Biochemist: The target is a bacterial thioredoxin-like fold domain-containing protein: MIIKVVGTGCARCAEAENIVTTAVRETGGTATVEKVTDLKEMMLLGIMSTPAVVIDGRVMCAGRVPSGREAREWVAGGAAP

The starting antibody Fv, numbered sequentially along each chain, is: VH: QVQLQESGPGLVKPSETLSLTCTVSGFSIEYYFWHWVRQAPGKGLEWLGVILDSDITDYNTPFTSRLTISVDTSKNQFSLKLSSVTAADTAVYYCARADDMAFEHWGQGTLVTVSS VL: EIVLTQSPDFQSVTPKEKVTITCRASQSVGTRLHWYQQKPDQSPKLLIKHASTLHSGIPSRFSGSGSGTDFTLTINSLEAEDAATYYCQQTFTLPHTFGQGTKLEIK

Predicted structure:
Amino acid sequence: MIIKVVGTGCARCAEAENIVTTAVRETGGTATVEKVTDLKEMMLLGIMSTPAVVIDGRVMCAGRVPSGREAREWVAGGAAP
Amino acid sequence: QVQLQESGPGLVKPSETLSLTCTVSGFSIEYYFWHWVRQAPGKGLEWLGVILDSDITDYNTPFTSRLTISVDTSKNQFSLKLSSVTAADTAVYYCARADDMAFEHWGQGTLVTVSS
Amino acid sequence: EIVLTQSPDFQSVTPKEKVTITCRASQSVGTRLHWYQQKPDQSPKLLIKHASTLHSGIPSRFSGSGSGTDFTLTINSLEAEDAATYYCQQTFTLPHTFGQGTKLEIK
Repeated sequence: MIIKVVGTGCARCAEAENIVTTAVRETGGTATVEKVTDLKEMMLLGIMSTPAVVIDGRVMCAGRVPSGREAREWVAGGAAP
Repeated sequence: QVQLQESGPGLVKPSETLSLTCTVSGFSIEYYFWHWVRQAPGKGLEWLGVILDSDITDYNTPFTSRLTISVDTSKNQFSLKLSSVTAADTAVYYCARADDMAFEHWGQGTLVTVSS
Repeated sequence: EIVLTQSPDFQSVTPKEKVTITCRASQSVGTRLHWYQQKPDQSPKLLIKHASTLHSGIPSRFSGSGSGTDFTLTINSLEAEDAATYYCQQTFTLPHTFGQGTKLEIK
């Protein structure tokens, strides 16, 4: 599982990254968390707003910070966006 | 619904800086990709650059040393500055927003003439 | 940089004819290729997005096809109001680029 946290490096994007990494830790998962700040990659992922969370190529949320509950559900492999 | 409107001086002298503003209504400019495109008289469309949020930009290669795109979130506006202009910079300038990667929203365009 | 080459540059057409415009990319753009119509003194208007998806409010006589490097815009029964310049655009990578344009005029 590859989780991409997409953002500009602002406080909201840092919060999104922290929530996702915490969710991976809490679920005992082996997911890799990557930070994406490159505009070209954002466009290839189809991201229209930040922060965004992309899991294995699927956009789970964009333009908002995910909740801890959402993030844990996504990392556990159960929730659609 | 999203509306974009370009504004700025229609005449700029050679070697000076061309400065335009795009006012966005019906939508917040935060956390979206905002574009500038131009078209010289009788010519095709030329993409100039993009801004995300207030500081992440990418400019088309010929413009990297002369172009600055910026955002003023308090006015819901984004702006273009093109320095050291010549007659080759005479064009209609458009602002645009992409929806689902396609440019669905365009301003009506503003002609900027570079002349003495 | 991805170069888009349109063909033809110019075409004079009769109403009711089928018109085909091609766009060839210098490297693959997948399906991130869009078509715009521009009339004199107007801003571009989106016709087709993602190679083949007709944009809301666009007449069904317009259609698009292709993927990778070769793309086609088709007008199945040309109307007088379709006289305009047509551009393809790729948004696969930065810089985004446009084709040089295809001008359609009415005979």

Structural biologist: All structures and effects on binding here are computed, not measured, and reflect how a prediction model judges the interface.

Biochemist: What does light-chain F92->H do?

Structural biologist: This CDR-L3 phenylalanine rests against L44 in a target helix. Histidine is predicted to be tolerated but brings no gain, so the parent sequence stays. Its contacts cannot be modelled reliably.

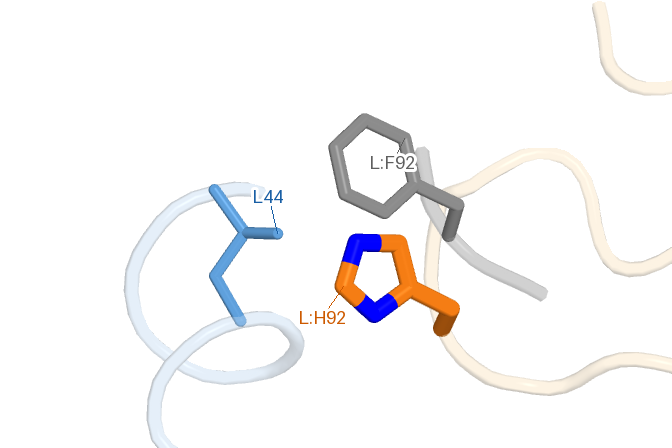
Light-chain F92->H is shown near target L44, with the old side chain gray, the new one orange and the target blue. Each close-up shows one of several predicted models, with close polar atoms joined by dashes; some don't hold up in repeat predictions, and the text doesn't count them.

Biochemist: And a larger ring, light-chain F92->W?

Structural biologist: Replacing the phenylalanine on target L44 again leaves computed binding about level. Tryptophan touches the same leucine, so the extra bulk apparently adds nothing. It is not kept.

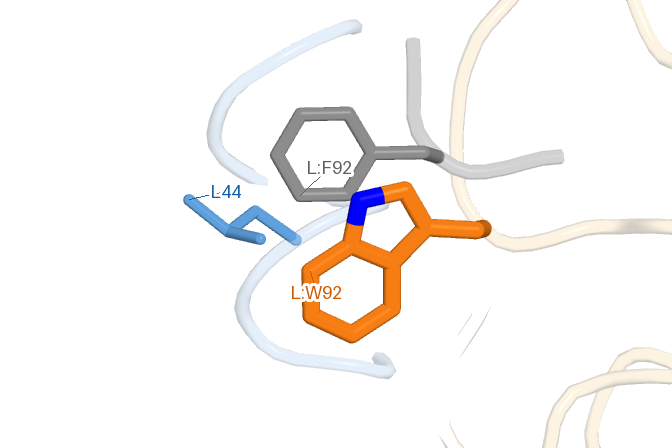
Light-chain F92->W is shown beside target L44.

Biochemist: What about light-chain F92->L?

Structural biologist: With an aliphatic side chain replacing the ring on target L44, computed binding goes up sharply, and this becomes the parent sequence. Leucine keeps that same partner, so the contacts alone don't explain the gain; its branched shape may fit better.

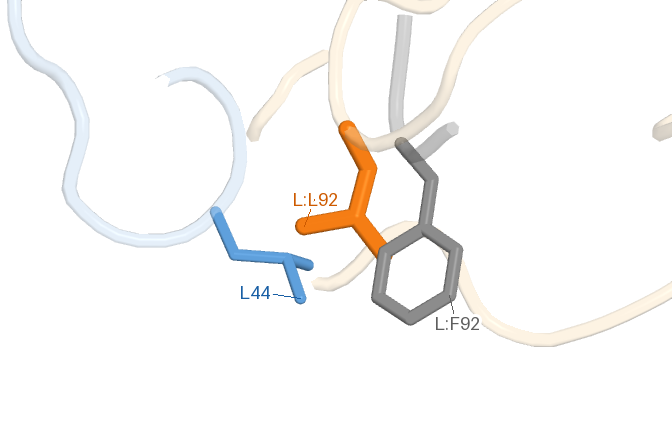
Light-chain F92->L appears with target L44.

Biochemist: How does light-chain R32->L fare?

Structural biologist: This CDR-L1 arginine hydrogen-bonds to the backbone of target M43 and L44. The substitution is predicted to be very damaging, so arginine stays. Leucine's placement is uncertain, but its side chain cannot donate hydrogen bonds, which probably costs an anchor.

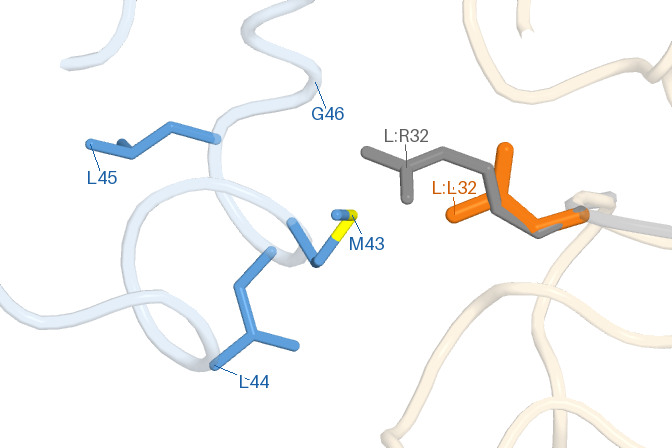
Light-chain R32->L is overlaid on the parent's pose beside target M43, L44, L45 and G46.

Biochemist: And light-chain H96->F?

Structural biologist: The histidine, in CDR-L3, lies against target M43. Phenylalanine is expected to help and is carried forward. It meets the same methionine, whose greasy, sulfur-containing side chain plausibly prefers a less polar ring.

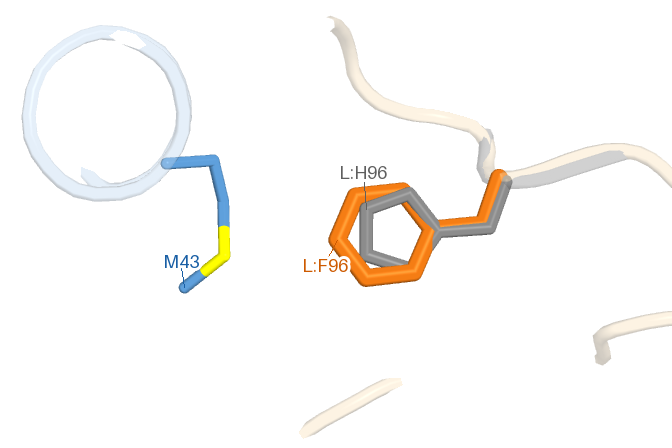
Light-chain H96->F is drawn with target M43.

Biochemist: What happens with heavy-chain M101->F?

Structural biologist: This CDR-H3 methionine contacts target M43, G46 and M48. The candidate is far inferior by the score and is dropped. Phenylalanine reaches the same residues, but heavy-chain F33 loses target I47, and light-chain R32 loses its hydrogen bond to target L44. A rigid ring may displace neighbors that flexible methionine accommodates.

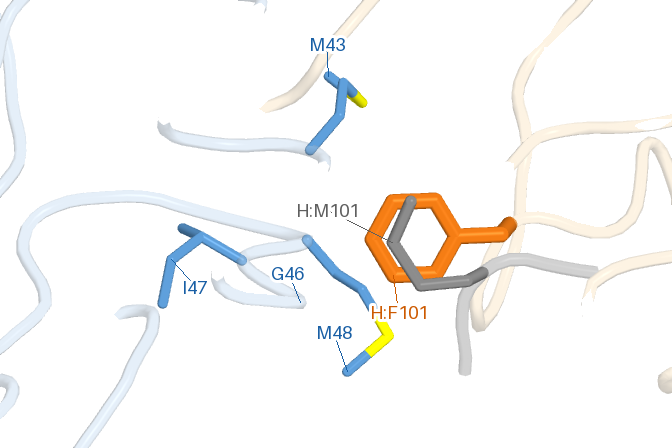
Heavy-chain M101->F is shown with target M43, G46, I47 and M48.

Biochemist: What about heavy-chain T57->I, in CDR-H2?

Structural biologist: The threonine only grazes target L39. Isoleucine is predicted to be advantageous and joins the parent sequence. Its own contact stays marginal, but heavy-chain F33 gains a backbone-to-backbone hydrogen bond with target M48, while heavy-chain L52 loses its packing against target T8, M42 and T50. The benefit may be indirect, through how the loops settle.

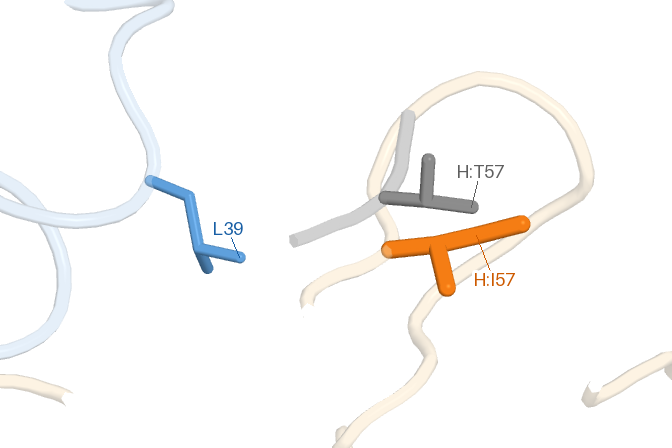
Heavy-chain T57->I appears near target L39.

Biochemist: And next door, heavy-chain I56->N?

Structural biologist: Isoleucine sits against target T8 and L39. Asparagine is predicted to be tolerated, without displacing the parent sequence. It holds only the L39 contact, while heavy-chain L52 regains target T50, perhaps compensating.

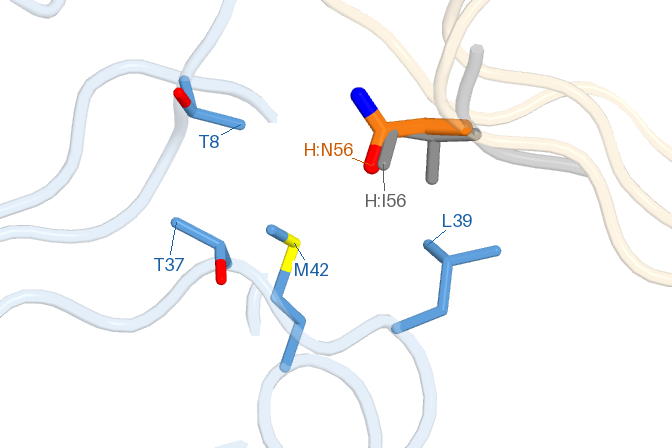
Heavy-chain I56->N is drawn with target T8, T37, L39 and M42.

Biochemist: What does heavy-chain I57->M do?

Structural biologist: The isoleucine just brushes target L39. Computed binding is essentially unchanged, so isoleucine remains. Methionine also only skims that leucine, suggesting its extra reach finds nothing useful.

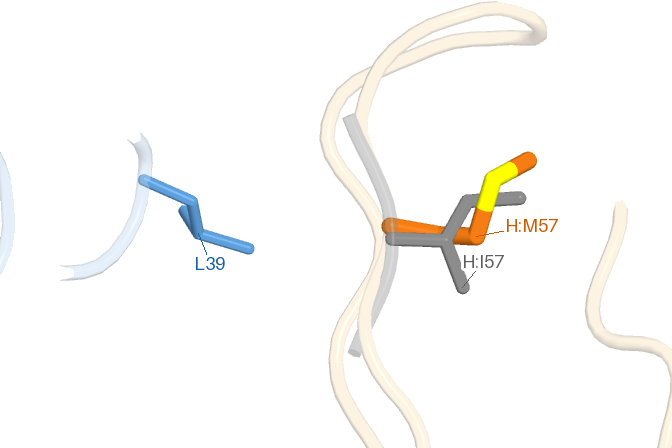
Heavy-chain I57->M is shown near target L39.

Biochemist: How about the isomer swap, heavy-chain L52->I?

Structural biologist: This CDR-H2 leucine now has only faint contact with target T8 and T50. The substitution is expected to reduce affinity and is not kept. Yet isoleucine packs against both, and heavy-chain D53 gains a hydrogen bond to target T8, so the contacts don't explain the loss.

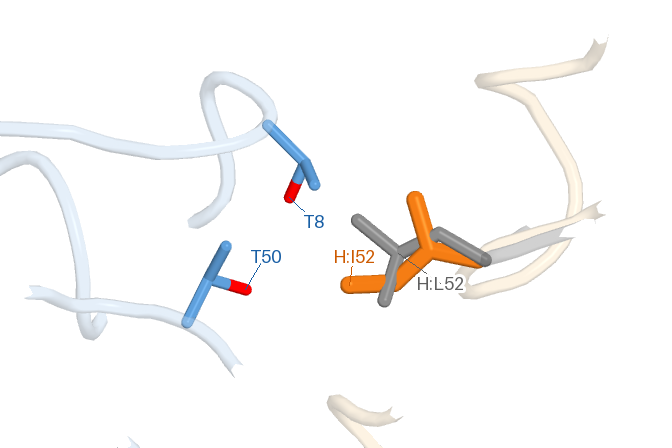
Heavy-chain L52->I appears with target T8 and T50.

Biochemist: What of the combination heavy-chain L52->V/heavy-chain D100->P/light-chain L94->F?

Structural biologist: Heavy-chain L52 grazes target T8 and T50, and heavy-chain D100, in CDR-H3, grazes target M48. Light-chain L94, in CDR-L3, rests on target L39, K40 and M43. Computed binding goes down steeply, and the parent sequence stands. None of the new residues can be placed with confidence. Proline might distort its loop, or phenylalanine crowd the helix, but neither effect is isolated.

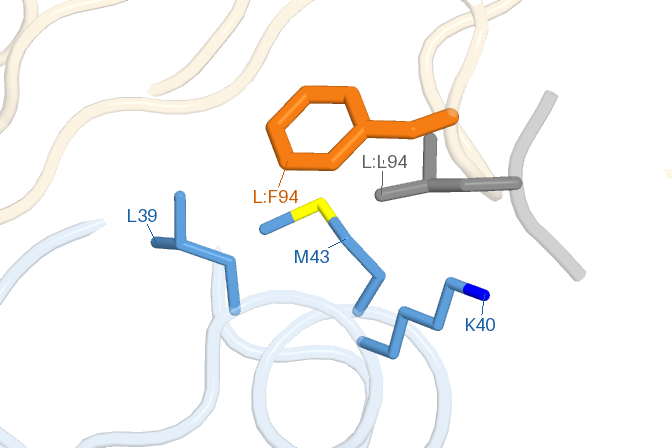
Light-chain L94->F is shown with target L39, K40 and M43.

Biochemist: And heavy-chain F33->E, in CDR-H1?

Structural biologist: The phenylalanine nestles among target L39, M42, M43, I47 and M48, with its backbone bonded to that of M48. Glutamate is expected to hurt badly and is discarded. Its position is unresolved, but burying a charge in this hydrophobic patch is probably costly.

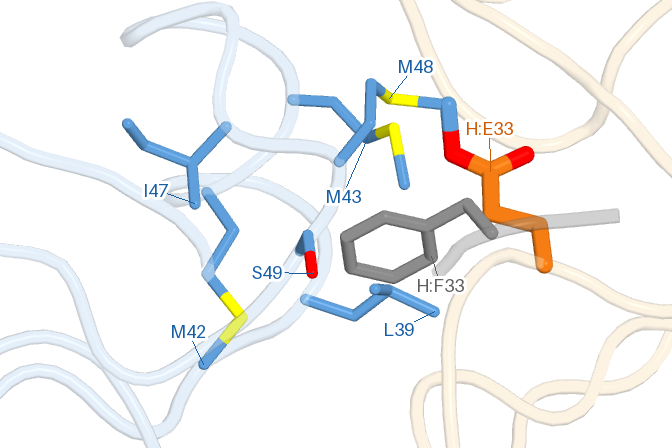
Heavy-chain F33->E is drawn with target L39, M42, M43, I47, M48 and S49.

Biochemist: What about the opposite charge, heavy-chain F33->R?

Structural biologist: This removes the same ring from the same patch and is also predicted to be severely damaging. Arginine has no dependable placement either. The site seems to want a nonpolar group over either charge, and phenylalanine stays.

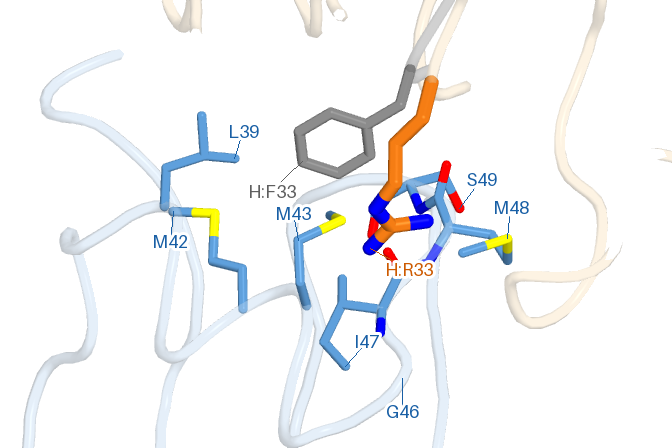
Heavy-chain F33->R is overlaid on the parent's pose among target L39, M42, M43 and G46 through S49.

Biochemist: How does heavy-chain Y31->L/heavy-chain D100->Y/light-chain F96->M fare?

Structural biologist: Heavy-chain Y31, in CDR-H1, leans on target R12 and shares a backbone hydrogen bond with target T50. The aspartate skims target M48, and the phenylalanine covers target M43. This candidate is far inferior by the score and is set aside.

Leucine keeps the tyrosine's interactions and adds packing on target T50, but the new tyrosine finds no stable partner and methionine scarcely reaches target M43. Heavy-chain F33 also loses target M43, and target L44 packs with light-chain R32 instead of L92. Looser packing around the helix may be responsible, though no single substitution can be blamed.

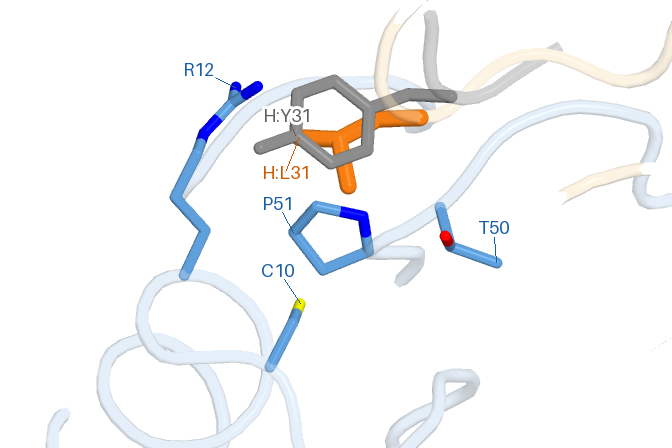
Heavy-chain Y31->L appears with target C10, R12, T50 and P51.

Biochemist: And heavy-chain L52->Y?

Structural biologist: Leucine lightly touches target T8 and T50. Tyrosine is expected to reduce affinity greatly, so leucine stays. The tyrosine packs against target T50 and hydrogen-bonds to its backbone and side chain, but heavy-chain F33 loses target M42 and I47. Given the isoleucine result too, this position seems sensitive to shape, and closer contact need not help.

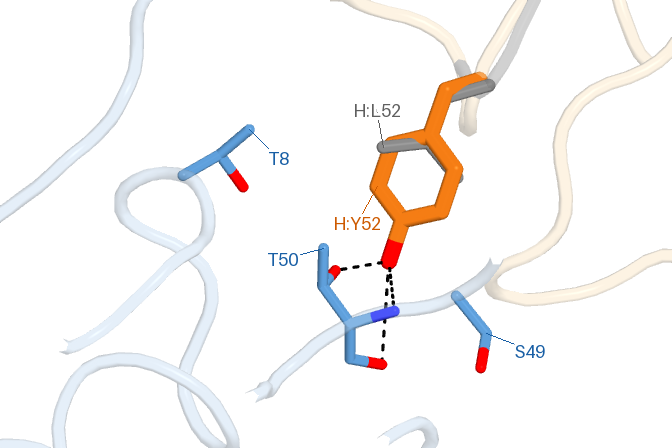
Heavy-chain L52->Y is shown with target T8, S49 and T50.

Biochemist: What happens with heavy-chain Y31->F/V50->L/I56->L?

Structural biologist: The tyrosine contacts target R12 and bonds through its backbone to target T50. In CDR-H2, the valine hardly reaches target L39, and the isoleucine meets target T8 and L39. Together the substitutions are expected to enhance affinity, and all are kept.

Phenylalanine preserves the tyrosine's interactions, heavy-chain L50 packs against target L39, and heavy-chain L56 adds target M42 to its partners. Heavy-chain L52 gains target T50, while heavy-chain F33 loses target M42. Fuller hydrophobic coverage around target L39 may explain the gain, but the credit cannot be divided.

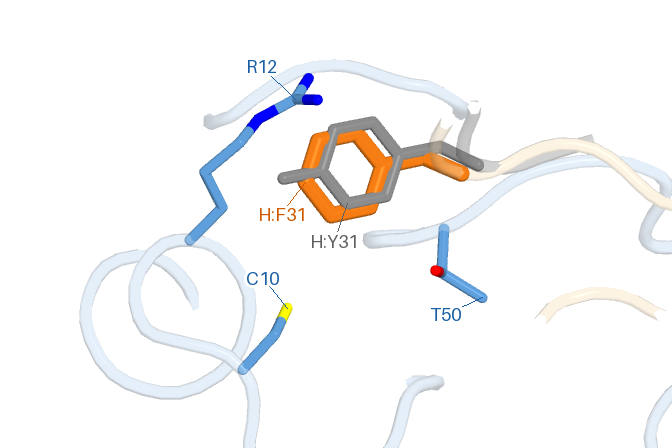
Heavy-chain Y31->F is drawn with target C10, R12 and T50.

Biochemist: Which candidate is best overall?

Structural biologist: That one, carrying heavy-chain Y31->F/V50->L/I56->L/T57->I and light-chain F92->L/H96->F. It is far superior to the start by the score, with a confidently predicted interface: VH: QVQLQESGPGLVKPSETLSLTCTVSGFSIEFYFWHWVRQAPGKGLEWLGLILDSDLIDYNTPFTSRLTISVDTSKNQFSLKLSSVTAADTAVYYCARADDMAFEHWGQGTLVTVSS VL: EIVLTQSPDFQSVTPKEKVTITCRASQSVGTRLHWYQQKPDQSPKLLIKHASTLHSGIPSRFSGSGSGTDFTLTINSLEAEDAATYYCQQTLTLPFTFGQGTKLEIK

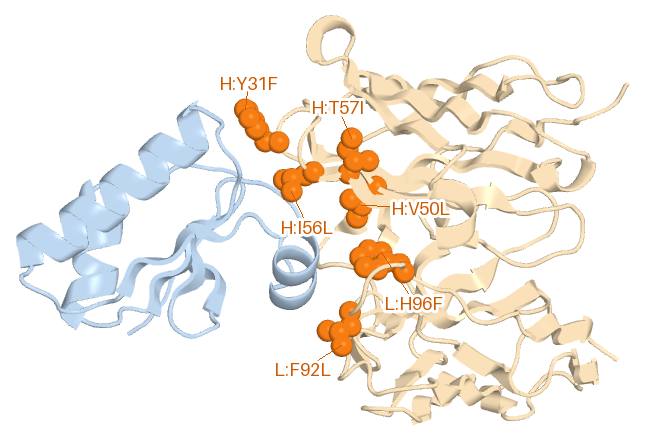
The final complex shows the target in pale blue and the binder in pale orange, with side chains that differ from the start as orange spheres.

Biochemist: So what does this target want from a binder?

Structural biologist: The predictions favor well-fitted hydrophobic coverage of target L39, M42, M43 and L44 and the adjoining loop at I47 and M48. Aromatic rings suit heavy-chain 33, at the center, and light-chain 96, while flexible methionine suits heavy-chain 101. Leucine is favored at light-chain 92, and isoleucine or methionine at heavy-chain 57. The best candidate also has leucines at light-chain 94 and heavy-chain 50 and 56, and a ring at heavy-chain 31 against target R12, though their separate contributions are uncertain.

The favored polar anchors involve the target's backbone: light-chain R32 bonds to target M43 and L44, and the backbones of heavy-chain 31 and 33 to target T50 and M48. The predictions disfavor trading that arginine for leucine, a charge at heavy-chain 33, phenylalanine at heavy-chain 101, and isoleucine or tyrosine at heavy-chain 52, even though those last two add contacts.